Client: The site on this FlgO domain-containing protein is a stretch of strands and loops where greasy and aromatic side chains lie among charged ones. How does a nanobody cover the first kind without stranding the second away from water?

The target is: MPSRTSSLPGGAAGMLAFALICGTAVGYTPSVADLDATARAVGNQREIAERVGRSVFATKWSAEVSQISANSLNGHLIVGIRIWGVKFHQPLTRGDFVSEVVALVEKTFAAAPATEEIDLWASVPIAVAKGVIVSGDLAKPTSRTVFSITVRRGEAPAALRLRASRGDAGVFWDERWARSAFKAPA

The starting nanobody is: QVQLQESGGGLVQPGGSLRLSCAASGDFSSAKTVGWYRQAPGHQRELVAVKIDEDRIYYTESVKGRFTISRDNARKMVYLQMNSLKPEDTAVYYCNASKHRLIFPFLDDSDYWGQGTQVTVSS

Computed backbone of the complex, before any changes:
Amino acid sequence: MPSRTSSLPGGAAGMLAFALICGTAVGYTPSVADLDATARAVGNQREIAERVGRSVFATKWSAEVSQISANSLNGHLIVGIRIWGVKFHQPLTRGDFVSEVVALVEKTFAAAPATEEIDLWASVPIAVAKGVIVSGDLAKPTSRTVFSITVRRGEAPAALRLRASRGDAGVFWDERWARSAFKAPA
Amino acid sequence: QVQLQESGGGLVQPGGSLRLSCAASGDFSSAKTVGWYRQAPGHQRELVAVKIDEDRIYYTESVKGRFTISRDNARKMVYLQMNSLKPEDTAVYYCNASKHRLIFPFLDDSDYWGQGTQVTVSS
Repeated sequence: MPSRTSSLPGGAAGMLAFALICGTAVGYTPSVADLDATARAVGNQREIAERVGRSVFATKWSAEVSQISANSLNGHLIVGIRIWGVKFHQPLTRGDFVSEVVALVEKTFAAAPATEEIDLWASVPIAVAKGVIVSGDLAKPTSRTVFSITVRRGEAPAALRLRASRGDAGVFWDERWARSAFKAPA
Repeated sequence: QVQLQESGGGLVQPGGSLRLSCAASGDFSSAKTVGWYRQAPGHQRELVAVKIDEDRIYYTESVKGRFTISRDNARKMVYLQMNSLKPEDTAVYYCNASKHRLIFPFLDDSDYWGQGTQVTVSS
């Protein structure tokens, strides 16, 4: 997160010290990429995916959310969140990444109160030859999952953080990716 | 690596039944999720059924109560029992297996897919 510094002209009388947050605006305005992620809302509950997208993109994230999806399966409402595993807007520790995952989950449950379950996963590209056109119907994938978690409504944030960190049931870590993706802890 | 091959498709009258089979080869034990998807001409591939563990089984609404997914680890098989078939069930049906415990059918992951089997329900 960028910090803001500012100075005020000095004066002998009545001077108040100020602390200013430089460059940070109240109210996050979605970028074109954020709106495109919302427009890629898929599944049979498009309006829910769009509502989640508008809520998620009102907040700044280091991880790039690239898809938001929603399905109702026999009345079981599920939201999916895909993020890029290689495009962090600022360097993260592994712990910082888990903190963003927990915050994304909490924000998603809040934006979609009927949602019973959230799948969240991080993708990285698989290298393809320059100039090769890849269709969504191709038999060969262009990306792979390097992190995933499934969360049911009602899990406490502290428990979720611990489960995500440890790689317990319902969690997947590609540890080779994780060793290279994050900055070292302080 | 897992390779998947579907069988059991065909032509059936409305109200009829079919049982689709999916034979897996390779490391099937690594698959955490199995599923069936379908694609009609001019439509996107859609989730029909997904099974994660014994107690996490989901169906798309239009097949609820008519279709049953099952998995036999010893035989490396995935099945889809389809009852009370309707013309709108006409599609190519695809078997899927994944190392990940995710429900969504539009993952970019390199999950394993069969080549598909045609089901046609003629009125």

Consultant: We can compare each variant with the parent sequence, meaning the best design so far. All structures and outcomes here come from computation, with nothing measured experimentally. Numbering runs sequentially along each chain, without an antibody scheme.

Client: What does D108→S do in the binder's CDR3?

Consultant: D108 rests against target S143. The variant ranks about the same, so the parent sequence stays. Serine hydrogen-bonds to target T145, apparently an even trade.

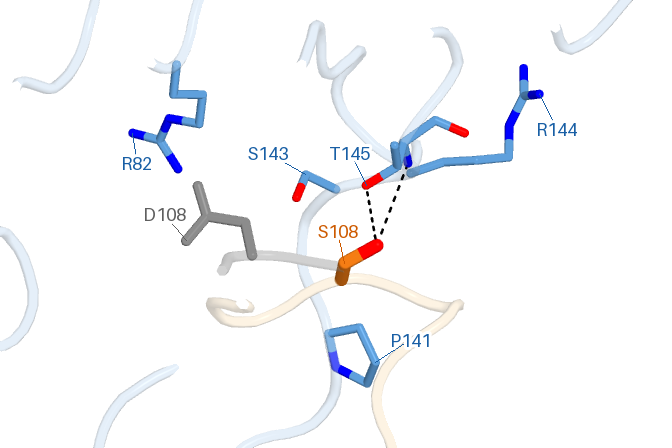
D108→S near target S143 and T145, with the old side chain gray, the new one orange and target residues blue. Each close-up shows one of several predicted models, with close polar atoms joined by dashes; the text follows the consensus of the predictions, so the two can differ.

Client: And L107→N next door?

Consultant: L107 has no lasting contact with the target, and the ranking hardly moves. Asparagine only grazes target A139 through S143, while binder E61 loses its hydrogen bond to the backbone of target N74. Neither side chain at 107 seems to contribute much.

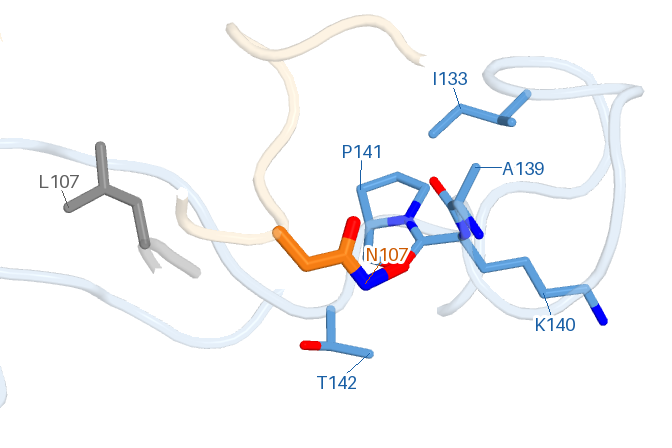
L107→N near target A139 to T142, with the old binder laid onto the new pose.

Client: What about D108→W?

Consultant: This replaces the aspartate beside target S143, and it ranks worse. Tryptophan lies against target R82, and binder D109 gains hydrogen bonds to target W121 and T145. Those gains don't explain the decline, though the bulky ring may be awkward here.

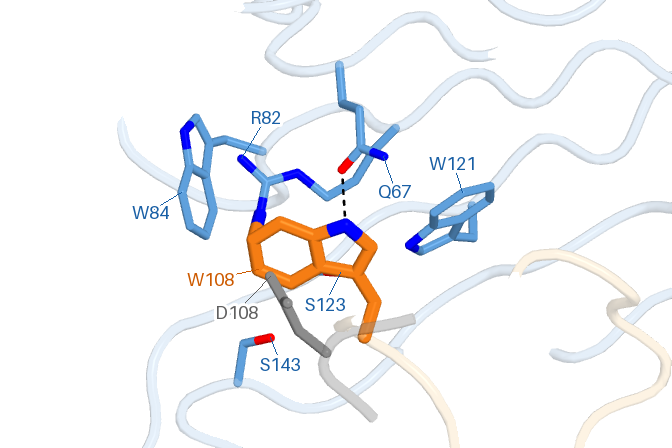
D108→W among target R82, W84, W121 and S143.

Client: How does F106→H fare?

Consultant: F106, also in CDR3, touches target V42. The variant ranks level with the parent sequence and isn't kept. Histidine meets target W121 and hydrogen-bonds to T145, while binder L102 reaches target T150 and binder F104 adds a backbone hydrogen bond to target D119. The cost of burying a polar ring may offset these additions.

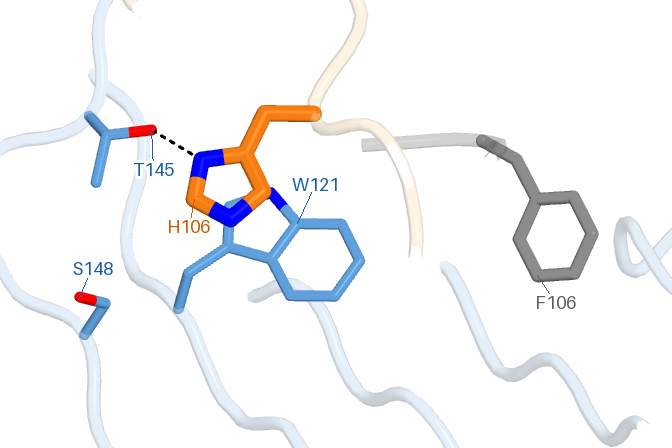
F106→H near target W121 and T145, with the old binder laid onto the new pose.

Client: In CDR2, what happens with R56→W?

Consultant: R56 forms a salt bridge with target E117, close to the like charge of target R152. The variant ranks far worse. No reliable pose emerges, so its contacts are unknown, but losing the charge pair is a plausible cause.

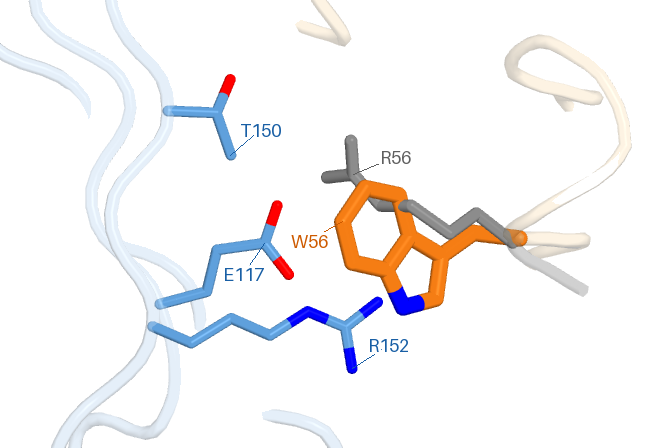
R56→W near target E117 and R152, with the variant laid onto the earlier pose.

Client: And Y59→S?

Consultant: Y59, in CDR2, just brushes target L73 and N74. The ranking is essentially unchanged. Serine brushes the same pair, suggesting that this ring does little at the interface.

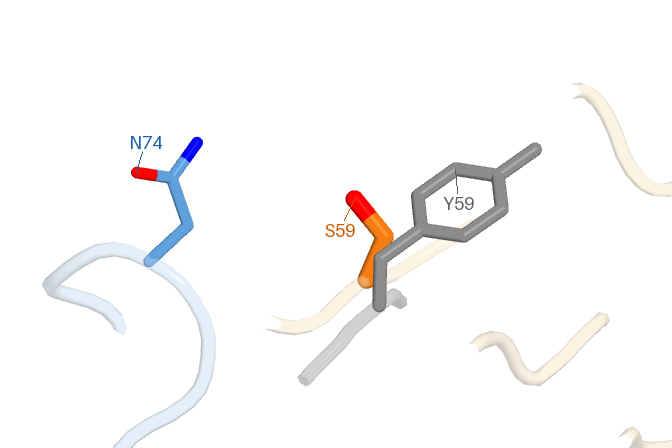
Y59→S beside target N74.

Client: What about R56→Y?

Consultant: Again the arginine paired with target E117 is replaced, and the result ranks far worse. This pose is also too uncertain to read. Both aromatic substitutions suggest that the salt bridge outweighs any repulsion from target R152, although ring shape could matter too.

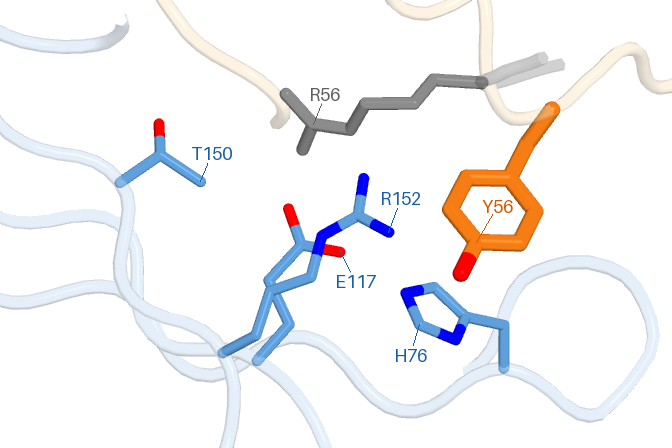
R56→Y near target H76, E117 and R152.

Client: Back in CDR3, what does D109→Y do?

Consultant: D109 makes only glancing contact with target P141 and S143 through T145. The variant ranks about the same and isn't carried forward. Tyrosine settles against target I126, P141 and R144, with a backbone-to-backbone hydrogen bond to S143. More contact need not mean stronger predicted binding.

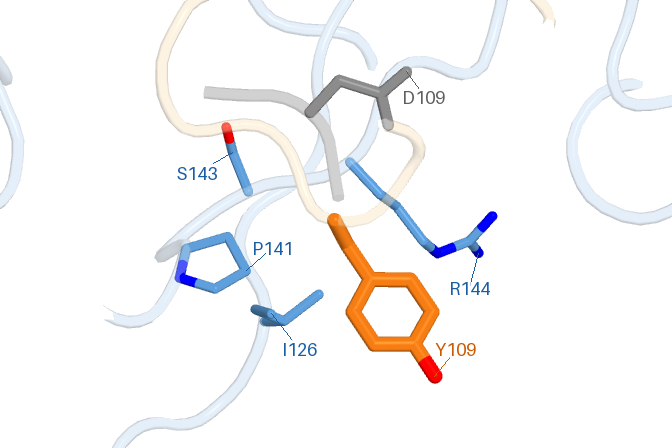
D109→Y near target I126, P141 and R144, with the old binder laid onto the new pose.

Client: How about Y58→N?

Consultant: Y58, in CDR2, lies against target L73 and H76 and hydrogen-bonds to H76 and E117. This one ranks worse. Asparagine retains only the L73 contact. Binder E61 loses its bond to target N74, while binder D108 gains bonds to target S123 and S143. The smaller side chain probably leaves the ring's patch poorly covered.

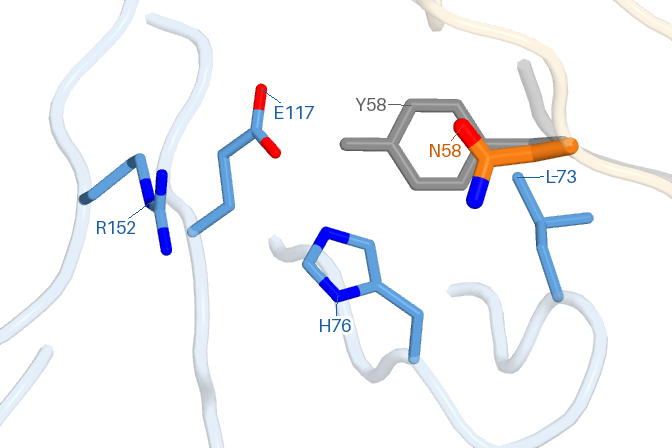
Y58→N beside target L73, H76 and E117.

Client: And Y58→S?

Consultant: Replacing that same tyrosine over target L73 and H76 ranks worse again. Serine also reaches only L73. The backbone of binder I57 gains a hydrogen bond to target N74, which binder K64 no longer touches. The likely common cause is the missing ring.

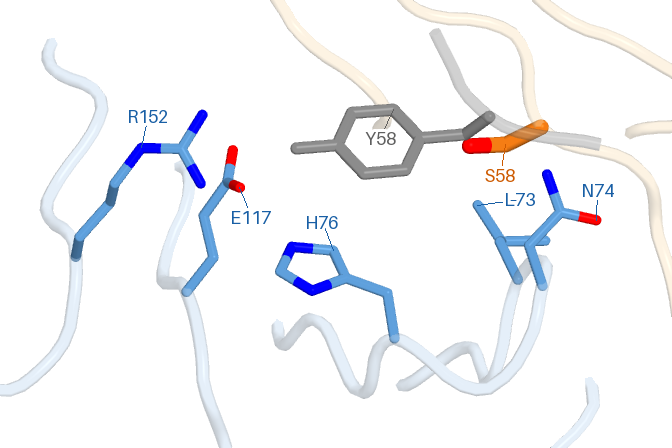
Y58→S beside target L73, N74 and H76.

Client: What does S110→D do?

Consultant: S110, in CDR3, has no consistent partner on the target. The mutation ranks worse. Aspartate touches target R144, pairs backbones with S143 and hydrogen-bonds to the backbone of T145. Binder D109 gains bonds to target W121 and S123, while binder Y58 loses its bond to target E117. The contacts give no clear explanation, but a third consecutive acid may be costly to draw out of water.

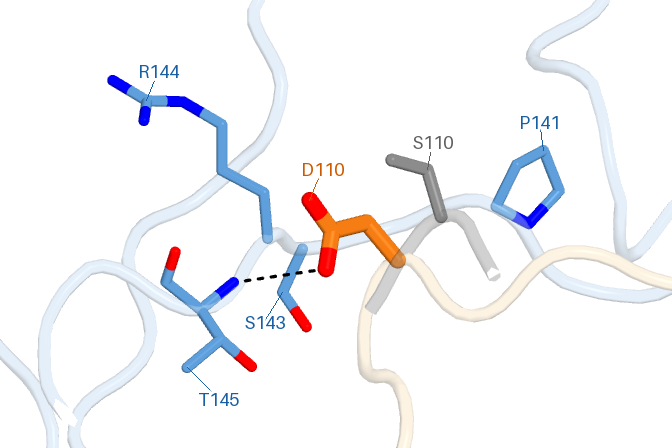
S110→D beside target S143, R144 and T145.

Client: And D108→N?

Consultant: The aspartate against target S143 becomes a neutral amide, and the ranking holds steady. The pose shifts, leaving asparagine skimming target P141 and S143. As with serine, the charge looks dispensable. The parent sequence is still the starting one.

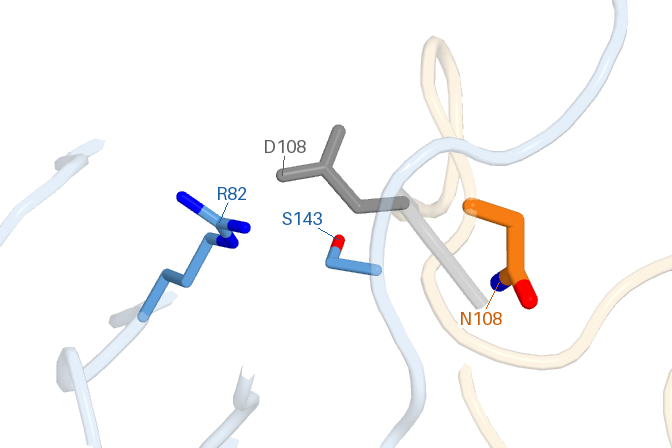
D108→N near target R82 and S143.

Client: What happens with F106→P?

Consultant: This removes the phenylalanine touching target V42. The variant ranks better and becomes the parent sequence. Proline sits against target W121, and binder K99, H100 and R101 gain contacts with target F172, S148 and G170, respectively. Binder Y58 stops packing against target H76, and binder F104 leaves target S69 and V79. Histidine also reaches W121 without benefit, so proline's advantage may lie in restraining the loop.

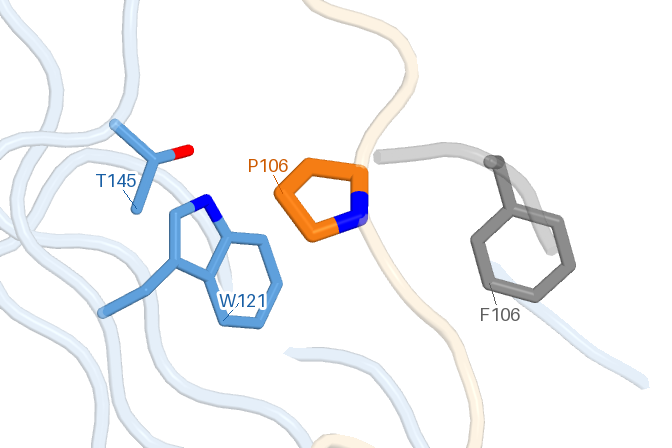
F106→P near target W121 and T145, with the old binder laid onto the new pose.

Client: On that background, what about Y58→F?

Consultant: Y58 now touches target L73 and hydrogen-bonds to E117. The mutation ranks better and joins F106→P in the parent sequence. Phenylalanine covers both L73 and H76, though the E117 bond goes, as do binder E61's bonds to the backbone of target N74 and G75. Alongside asparagine and serine, this suggests that the ring is what counts, and that it may seat more comfortably without the hydroxyl.

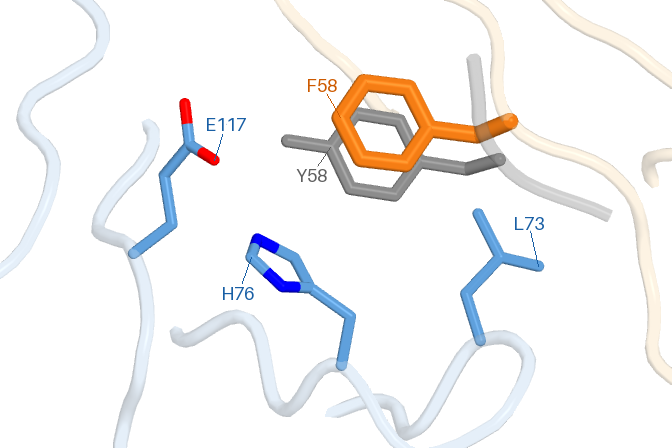
Y58→F beside target L73, H76 and E117.

Client: And I103→Y?

Consultant: I103, in CDR3, nestles against target I78 and E117, and its backbone hydrogen-bonds to target D119. The variant ranks far worse and is dropped. Tyrosine keeps those contacts, adding packing against D119 and a hydrogen bond to E117, so the contacts don't account for the result. Perhaps the ring crowds a space suited to isoleucine.

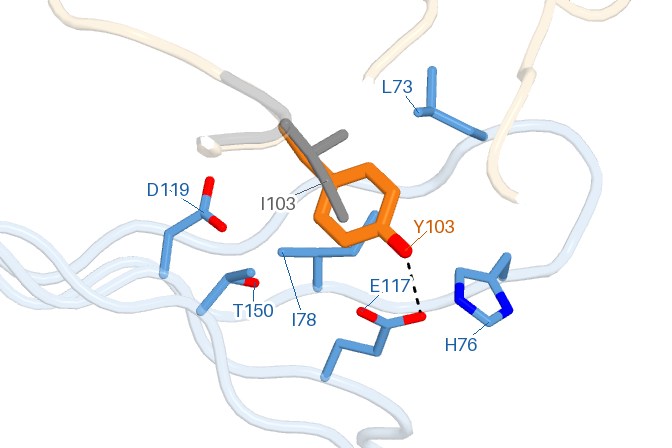
I103→Y among target I78, E117 and D119.

Client: Which design is best overall?

Consultant: The one carrying F106→P and Y58→F, which ranks far better than the start and has a confidently predicted interface.

Its sequence is: QVQLQESGGGLVQPGGSLRLSCAASGDFSSAKTVGWYRQAPGHQRELVAVKIDEDRIFYTESVKGRFTISRDNARKMVYLQMNSLKPEDTAVYYCNASKHRLIFPPLDDSDYWGQGTQVTVSS

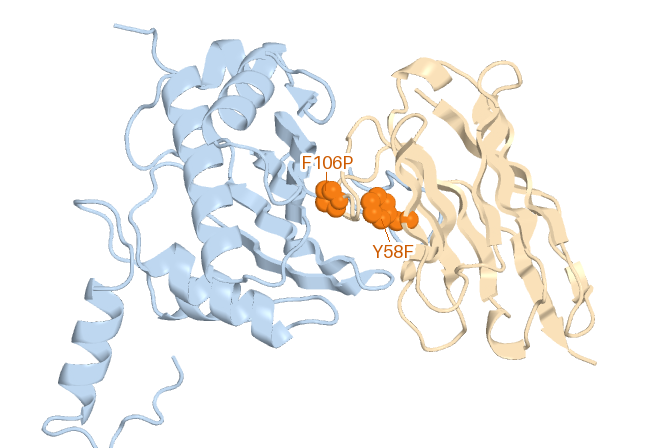
The whole final complex, with the target pale blue, the binder pale orange and the side chains from F106→P and Y58→F as orange spheres.

Client: So what does this target want from a binder?

Consultant: In CDR2, the predictions favor arginine at 56, paired with target E117, and an aromatic ring at 58, preferably phenylalanine, over target L73 and H76. In CDR3, they favor isoleucine over tyrosine at 103, against target I78, and proline at 106, against target W121. Binder L102 and F104 also cover the strands, though no variant tests them. The modelled answer to your opening question is nonpolar side chains over the greasy patches, with target E117 met by a counter-charge and target D119 by the backbone of binder I103 and F104.

The predictions argue against aromatics at binder position 56, small polar residues at 58, tyrosine at 103, tryptophan at 108 and aspartate at 110. The mutations at 59, 107 and 109, and small polar ones at 108, make little difference. Extra hydrogen bonds alone are a poor guide, since several variants gain them and still rank worse.